Biochemist: A lone tryptophan sits among the hydrophobic and charged side chains of this largely helical site. The target is serine--tRNA ligase from a Crocinitomicaceae bacterium, possibly just one domain of it.

Target: MITLNDLTTEELQYVRSKWASEITEIDKEKARKQERLEARLESQGDDAAAKATLQADITHAESVRGVLVANNADAALIAAQDAVIAELQSELDAFGLSSSYVSPTDAILQQMGLDELAFASQKRADRIVEIDAI

Starting minibinder: MSEKKKERRKKVLKATKEELNGLFEEFKKAKASGDKKLMKKLLREINSTYQDGQTILEALEEEEDD

This is the structural model for those sequences.
Amino acid sequence: MITLNDLTTEELQYVRSKWASEITEIDKEKARKQERLEARLESQGDDAAAKATLQADITHAESVRGVLVANNADAALIAAQDAVIAELQSELDAFGLSSSYVSPTDAILQQMGLDELAFASQKRADRIVEIDAI
Amino acid sequence: MSEKKKERRKKVLKATKEELNGLFEEFKKAKASGDKKLMKKLLREINSTYQDGQTILEALEEEEDD
């Protein structure tokens, strides 16, 4: 069994300093990864709300078109409504091409990476507690 | 490097190898039982144990006096 009690004061200071520095770098990387994941999830939520608004607008525009057709409206009015629907559909399609998506599987993998960093940081913190108890 | 320091390095290497061997045996058991969560945990502990040993060896390391 490796024991820290066999180290001199100078050797203990060396390993303590190295582990403290590594904790700092690990915690920095973890914070960076967490911030990136949170930003992606926020953007995904904003995109989903905008897409839902567009879908509602399209549904409304189709309903209006249905009323126009049922009342034998002039062909120019129906064509104008078709142009409105086409524009809204184009806007919705652009979301599909440009949106950033975090799948449930991707979210799990990102969280596993964060948990590995948390383990690495805590392990080193526990070693520092051992040193300080000597 | 003094003879005392060489002996301390050998002690750290021996202790690290013994701990790693124990973790590898636990990993073999986890693999035989199909416990993938435990297998992953043990791989983390193996890597951490190896790194701890290397860090302690660095503390013991000096330029060799020829």

How do they meet?

Structural biologist: Every structure and outcome here is computed, and nothing is measured. The binder's second helix runs from target Glu11 and Tyr14, past that tryptophan, Trp19, to Phe119 and Lys123. Its first helix meets the target's N-terminus. The best design so far, initially this one, is our template for each change.

Biochemist: Binder Leu60 rests against target Glu11. Is L60H worth making?

Structural biologist: Probably not; binding is predicted to fall. No reliable bound arrangement emerges, perhaps because a polar ring replaces aliphatic packing poorly.

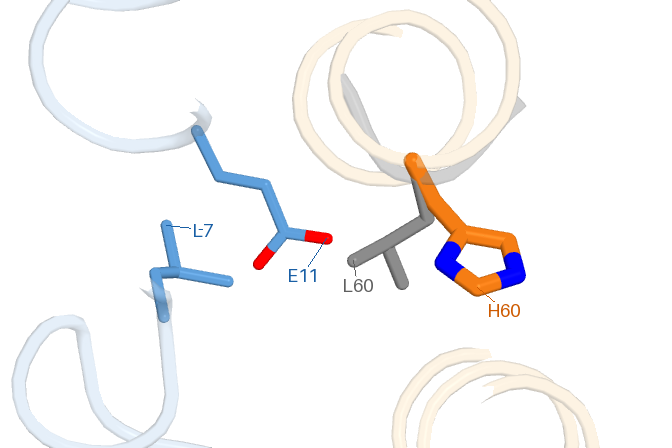
L60H beside target Leu7 and Glu11, with the old side chain gray, the new one orange and target residues blue. Here and below, any dashes link polar atoms that lie close in one sampled model; the description keeps to bonds found in a majority of the models.

Biochemist: Binder Ile56 contacts target Ile2 and Leu7, and Ala59 contacts target Glu11 and Tyr14. Does I56L with A59I lose affinity?

Structural biologist: Yes, a loss is predicted, and the docking becomes uncertain. Either change could spoil a close fit.

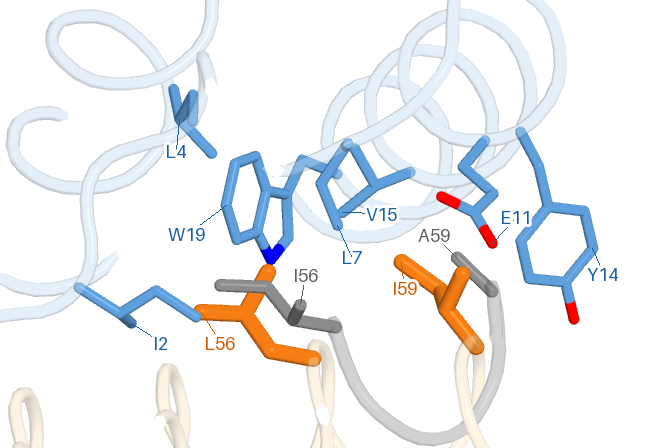
I56L and A59I near target Ile2, Leu7, Glu11 and Tyr14.

Biochemist: Binder Lys40 grazes target Met112 and Glu116. What would you anticipate from K40R?

Structural biologist: Essentially no change in predicted binding. Arginine settles against Met112 and binder Thr55 picks up target Lys18, but the template stays.

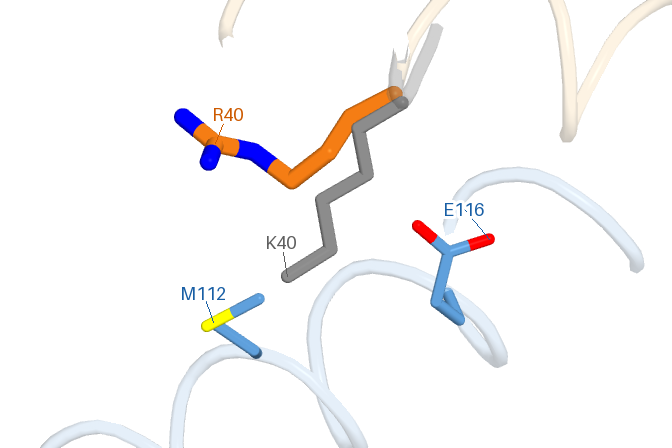
K40R with target Met112 and Glu116.

Biochemist: Is K40R worthwhile alongside A59I, replacing the alanine against target Glu11 and Tyr14?

Structural biologist: Probably not; predicted binding drops, with no dependable placement. K40R alone is neutral, which points to A59I. A branched side chain likely crowds that spot.

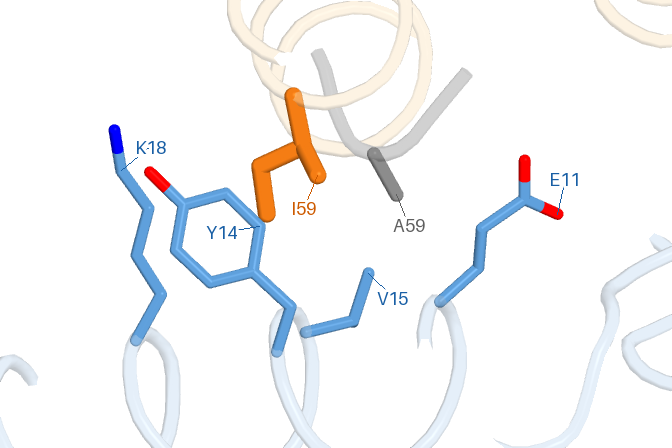
A59I near target Glu11, Tyr14, Val15 and Lys18.

Biochemist: Binder Arg44 lies against target Phe119 and forms a salt bridge with Glu116. Does R44W cost affinity?

Structural biologist: No, it gains predicted affinity and becomes the template. Trp44 covers target Asp115, Glu116 and Phe119. Binder Glu45 now meets Phe119 and takes over from binder Asp52 in pairing with target Lys123. The broad ring plausibly buries enough surface to outweigh the lost charge pair.

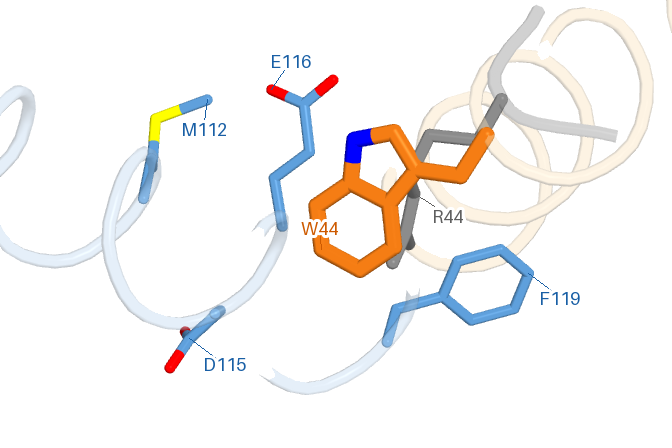
R44W with target Asp115, Glu116 and Phe119.

Biochemist: Binder Lys40 now leans on target Met112, while Ile56 only brushes target Leu4, Leu7 and Val15. What do you expect from K40E with I56V?

Structural biologist: A steep predicted decline, without a convincing complex. Glutamate may be repelled by target Glu116, or valine may underfill the hydrophobic patch.

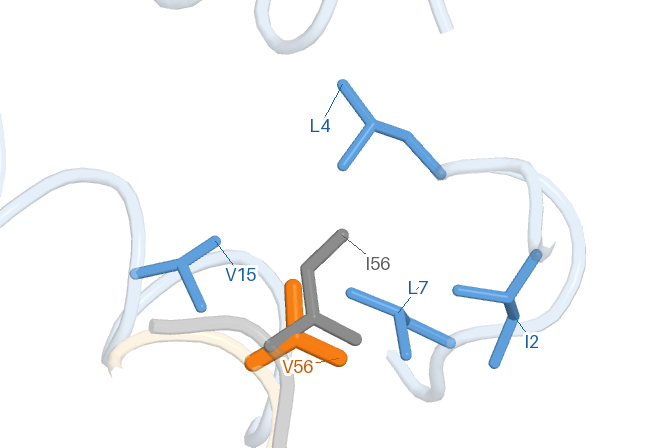
I56V among target Ile2, Leu4, Leu7 and Val15.

Biochemist: Given those light contacts at binder Ile56, is I56W worth trying?

Structural biologist: Probably not; binding is predicted to fall sharply. The binder finds no settled position, suggesting too little room for an indole.

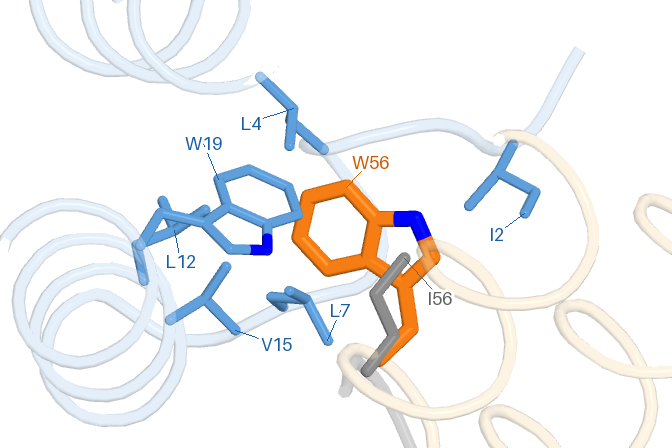
I56W near target Leu4, Leu7, Val15 and Trp19.

Biochemist: Binder Glu19 touches target Met1. Does E19I weaken binding?

Structural biologist: No, predicted affinity is preserved. Isoleucine also touches Met1, apparently with no advantage, so the template keeps glutamate.

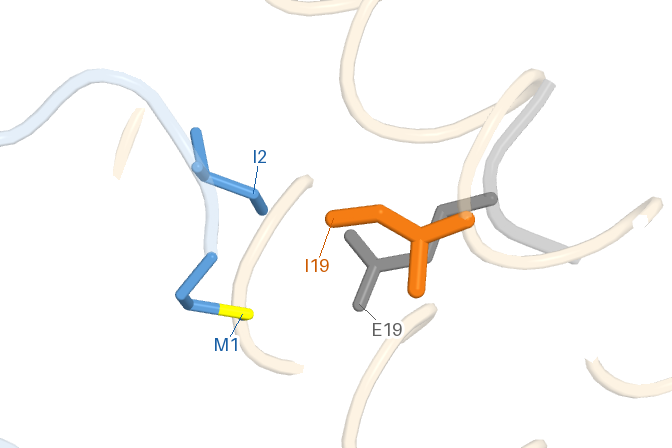
E19I beside target Met1 and Ile2.

Biochemist: Binder Lys11 has no steady partner in this template, and Ser48 abuts target Lys123. What would K11L with S48H do?

Structural biologist: An improvement is predicted, and both enter the template. Leu11 has no lasting contact either, while His48 lies against Lys123. Binder Glu63 also no longer sits close to target Glu10 and Glu11. Reduced repulsion or a broader surface against Lys123 might help, but neither change can be credited alone.

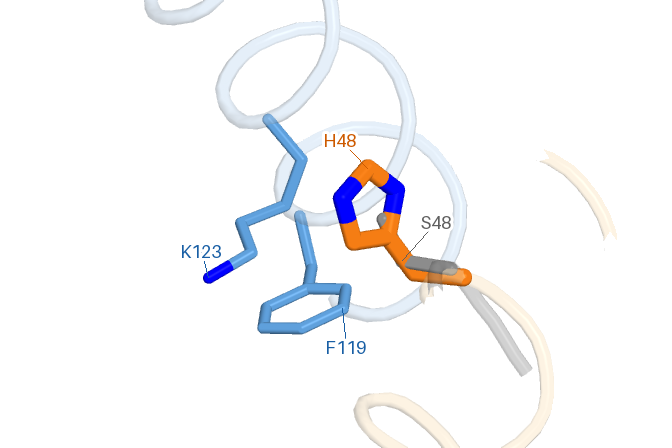
S48H with target Phe119 and Lys123.

Biochemist: Binder Glu19 now hydrogen-bonds to the backbone of target Met1 as well as touching it. Is E19M worth it?

Structural biologist: Probably not; predicted binding falls steeply, and the docking is unreliable. Methionine cannot replace that bond, but isoleucine is tolerated in the earlier template, so any need for it seems to depend on context.

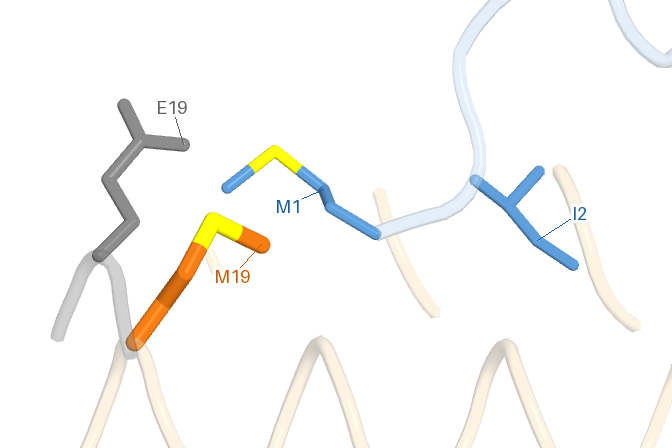
E19M beside target Met1 and Ile2.

Biochemist: Binder Glu58 packs against and hydrogen-bonds to target Tyr14, and pairs with target Lys18. Does E58K lose affinity?

Structural biologist: Yes, a great deal in the prediction. Only the Tyr14 packing survives there, although binder His48 gains target Phe119, Ala120 and Arg124. A positive charge facing Lys18 is the likely trouble.

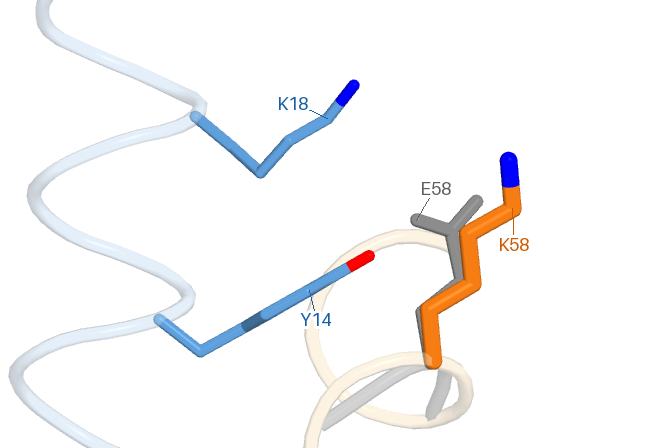
E58K with target Tyr14 and Lys18.

Biochemist: What do you anticipate from E19G with L60R, replacing the binder's contacts with target Met1 and Glu11, respectively?

Structural biologist: A large predicted decline, with no trustworthy arrangement. Glycine removes a side chain and may loosen the helix, while arginine puts charge near target Leu7. Either could be responsible.

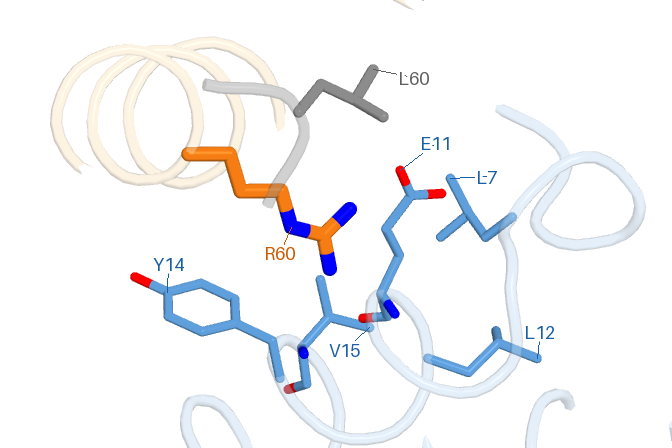
L60R laid onto the template's pose, near target Leu7, Glu11 and Val15.

Biochemist: Binder Val12 just reaches target Ile2, and Ala59 sits against target Glu11 and Tyr14. Is V12M with A59Q worthwhile?

Structural biologist: Probably not; much weaker binding is expected, and no clear docking emerges. Crowding at 59 would fit the A59I result, though Met12 may contribute.

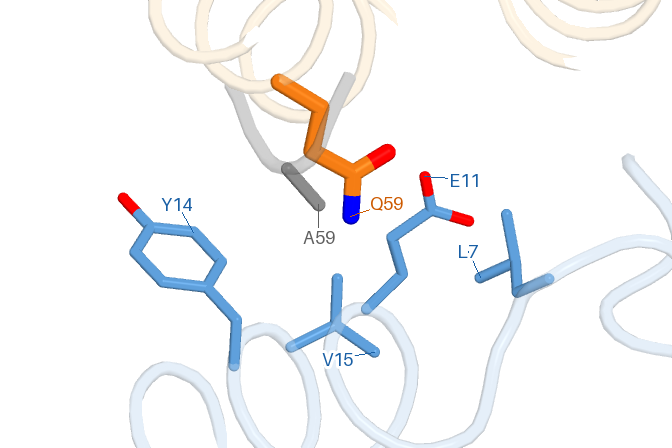
A59Q laid onto the template's pose, near target Glu11, Tyr14 and Val15.

Biochemist: Does E19G with H48S lose affinity? The old binder residues contact target Met1 and Lys123, respectively.

Structural biologist: Yes, a heavy loss is predicted, leaving the placement uncertain. Both changes trim side chains that touch the target, and their effects cannot be separated.

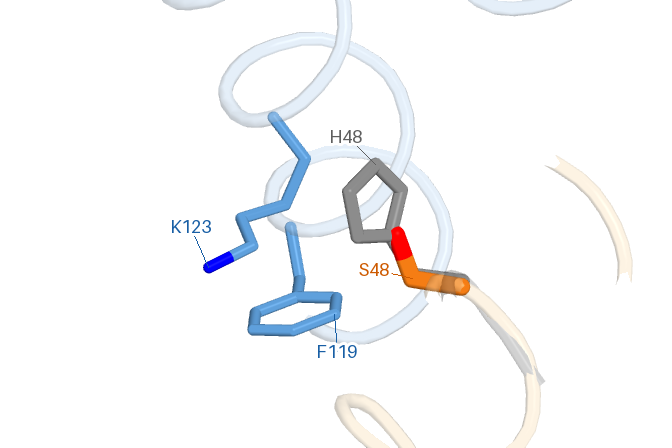
H48S laid onto the template's pose, beside target Phe119 and Lys123.

Biochemist: Binder Thr16 skims target Ile2, and His48 rests on target Lys123. What would you expect of T16L with H48R?

Structural biologist: A sharp predicted decline, with no credible complex. Arginine may be repelled by target Lys123 and Arg124, or leucine may crowd the target's N-terminus.

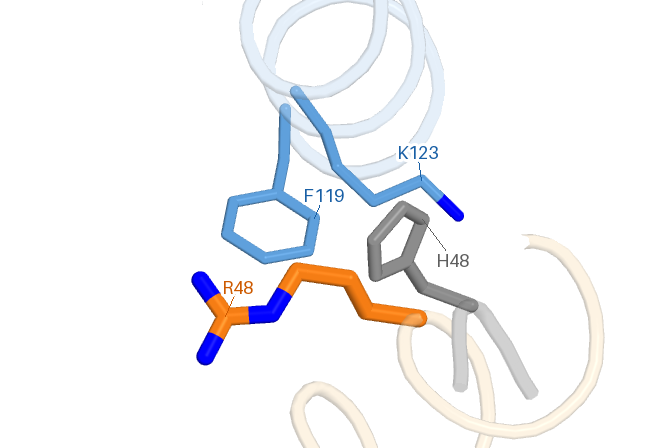
H48R near target Phe119 and Lys123.

Biochemist: Binder Leu60 contacts target Glu11, while Glu63, in the tail, has no consistent partner. Is L60I with E63S worth it?

Structural biologist: Probably, yes. A gain is predicted, and this becomes the template. Ile60 contacts target Leu7 and Glu11, while Ser63 nestles against Glu10 and Glu11, hydrogen-bonding to the latter. Binder Ile56 gains Leu7 and the backbone of binder Glu64 bonds to Glu10, though binder Arg8 loses its bond to the target Asp6 backbone. Better hydrophobic packing and less negative charge beside the target's glutamates could both contribute.

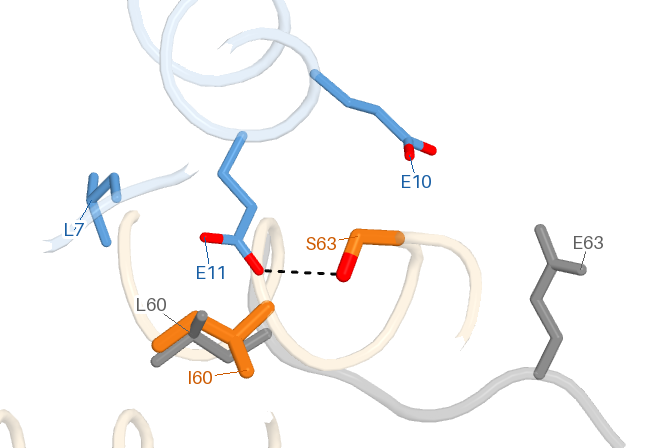
L60I and E63S with target Leu7, Glu10 and Glu11.

Biochemist: Binder Asp52 touches target Trp19 and pairs with Arg127, while Glu58 engages target Tyr14 and Lys18. Does D52E with E58D lose affinity?

Structural biologist: No, predicted affinity holds, and the template stays. Glu52 keeps both partners and adds packing on Arg127. Asp58 still touches Tyr14 but loses the hydrogen bond and salt bridge. Those may be dispensable, or the changes may offset each other.

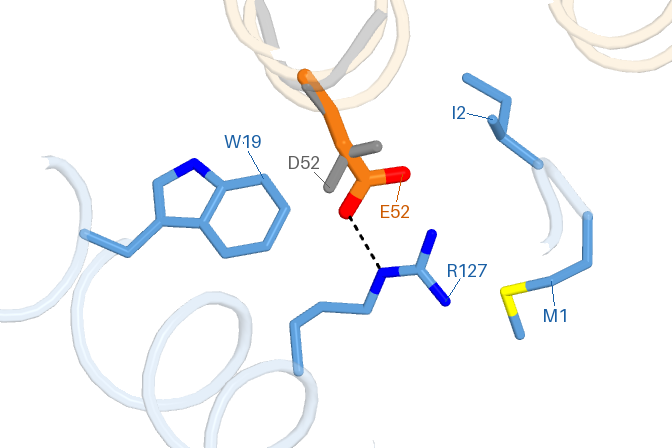
D52E near target Trp19 and Arg127.

Biochemist: Binder His48 lies on target Lys123, and Ile56 now contacts target Ile2, Leu4, Leu7 and Trp19. What would H48D with I56M bring?

Structural biologist: A large predicted decline. Asp48 forms salt bridges with target Lys123 and Arg124, but binder Glu45 and Gln51 lose their respective bonds to those residues. Met56 keeps only Leu7, and binder Trp44 loses target Asp115, although binder Arg8 gains target Thr8. The new charge pairs seem to displace existing ones while hydrophobic packing thins.

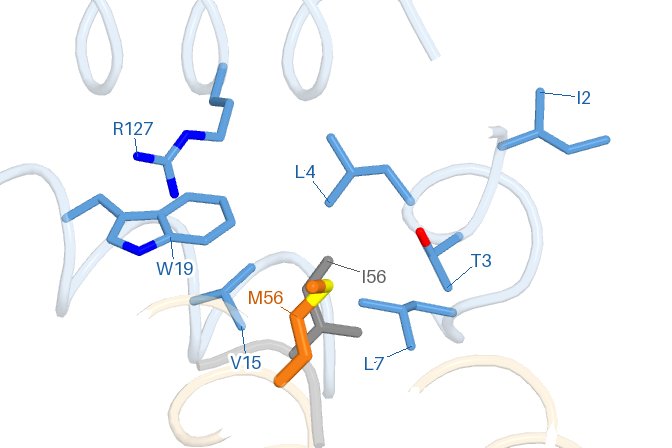
I56M among target Ile2, Leu4, Leu7 and Trp19.

Biochemist: Binder Asn21 makes no steady contact with the target. Is N21D worth making?

Structural biologist: Probably not; binding is predicted to fall sharply. Asp21 has no partner either. Binder Ile56 loses target Leu4, while His48 gains target Phe119, Ala120 and Arg124. These contacts don't explain so large a drop.

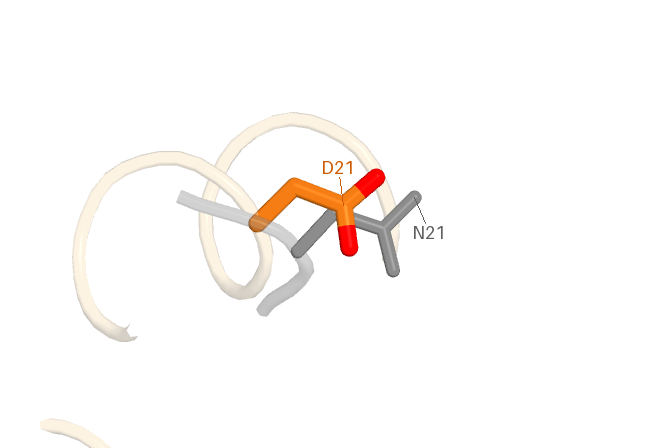
N21D, with no target residue close enough to be drawn.

Biochemist: Which design comes out best overall?

Structural biologist: The one carrying K11L, R44W, S48H, L60I and E63S. It is predicted to bind far better than the start, with a confidently modelled interface.

Its sequence: MSEKKKERRKLVLKATKEELNGLFEEFKKAKASGDKKLMKKLLWEINHTYQDGQTILEAIEESEDD

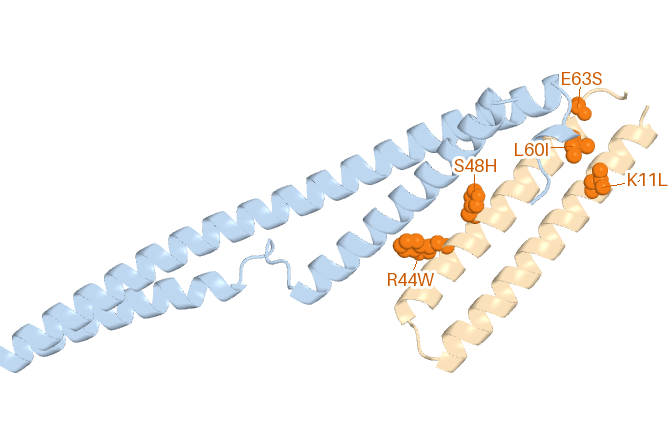
The whole complex, with the target pale blue, the binder pale orange and side chains that differ from the start as orange spheres.

Biochemist: So what does this target want from a binder?

Structural biologist: The predictions favor a second helix with well-fitted hydrophobic side chains: tryptophan at 44 against target Phe119, isoleucine at 56 among target Ile2, Leu4, Leu7 and Trp19, and small alanine at 59 against target Tyr14. Around them, they favor acids at 45, 52 and 58, facing target Lys123, Arg127 and Lys18, and Gln51 bonding to target Arg124. On the first helix, Arg8 pairs with target Glu11 and Glu19 holds target Met1. His48, Ile60 and Ser63 belong to the favored design too, though each arrives with another change.

The predictions argue against tryptophan at 56, extra bulk at 59, lysine at 58, histidine at 60, methionine at 19 and aspartate at 21. Every design replacing Ile56 fares worse, and even new salt bridges may not repay lost packing.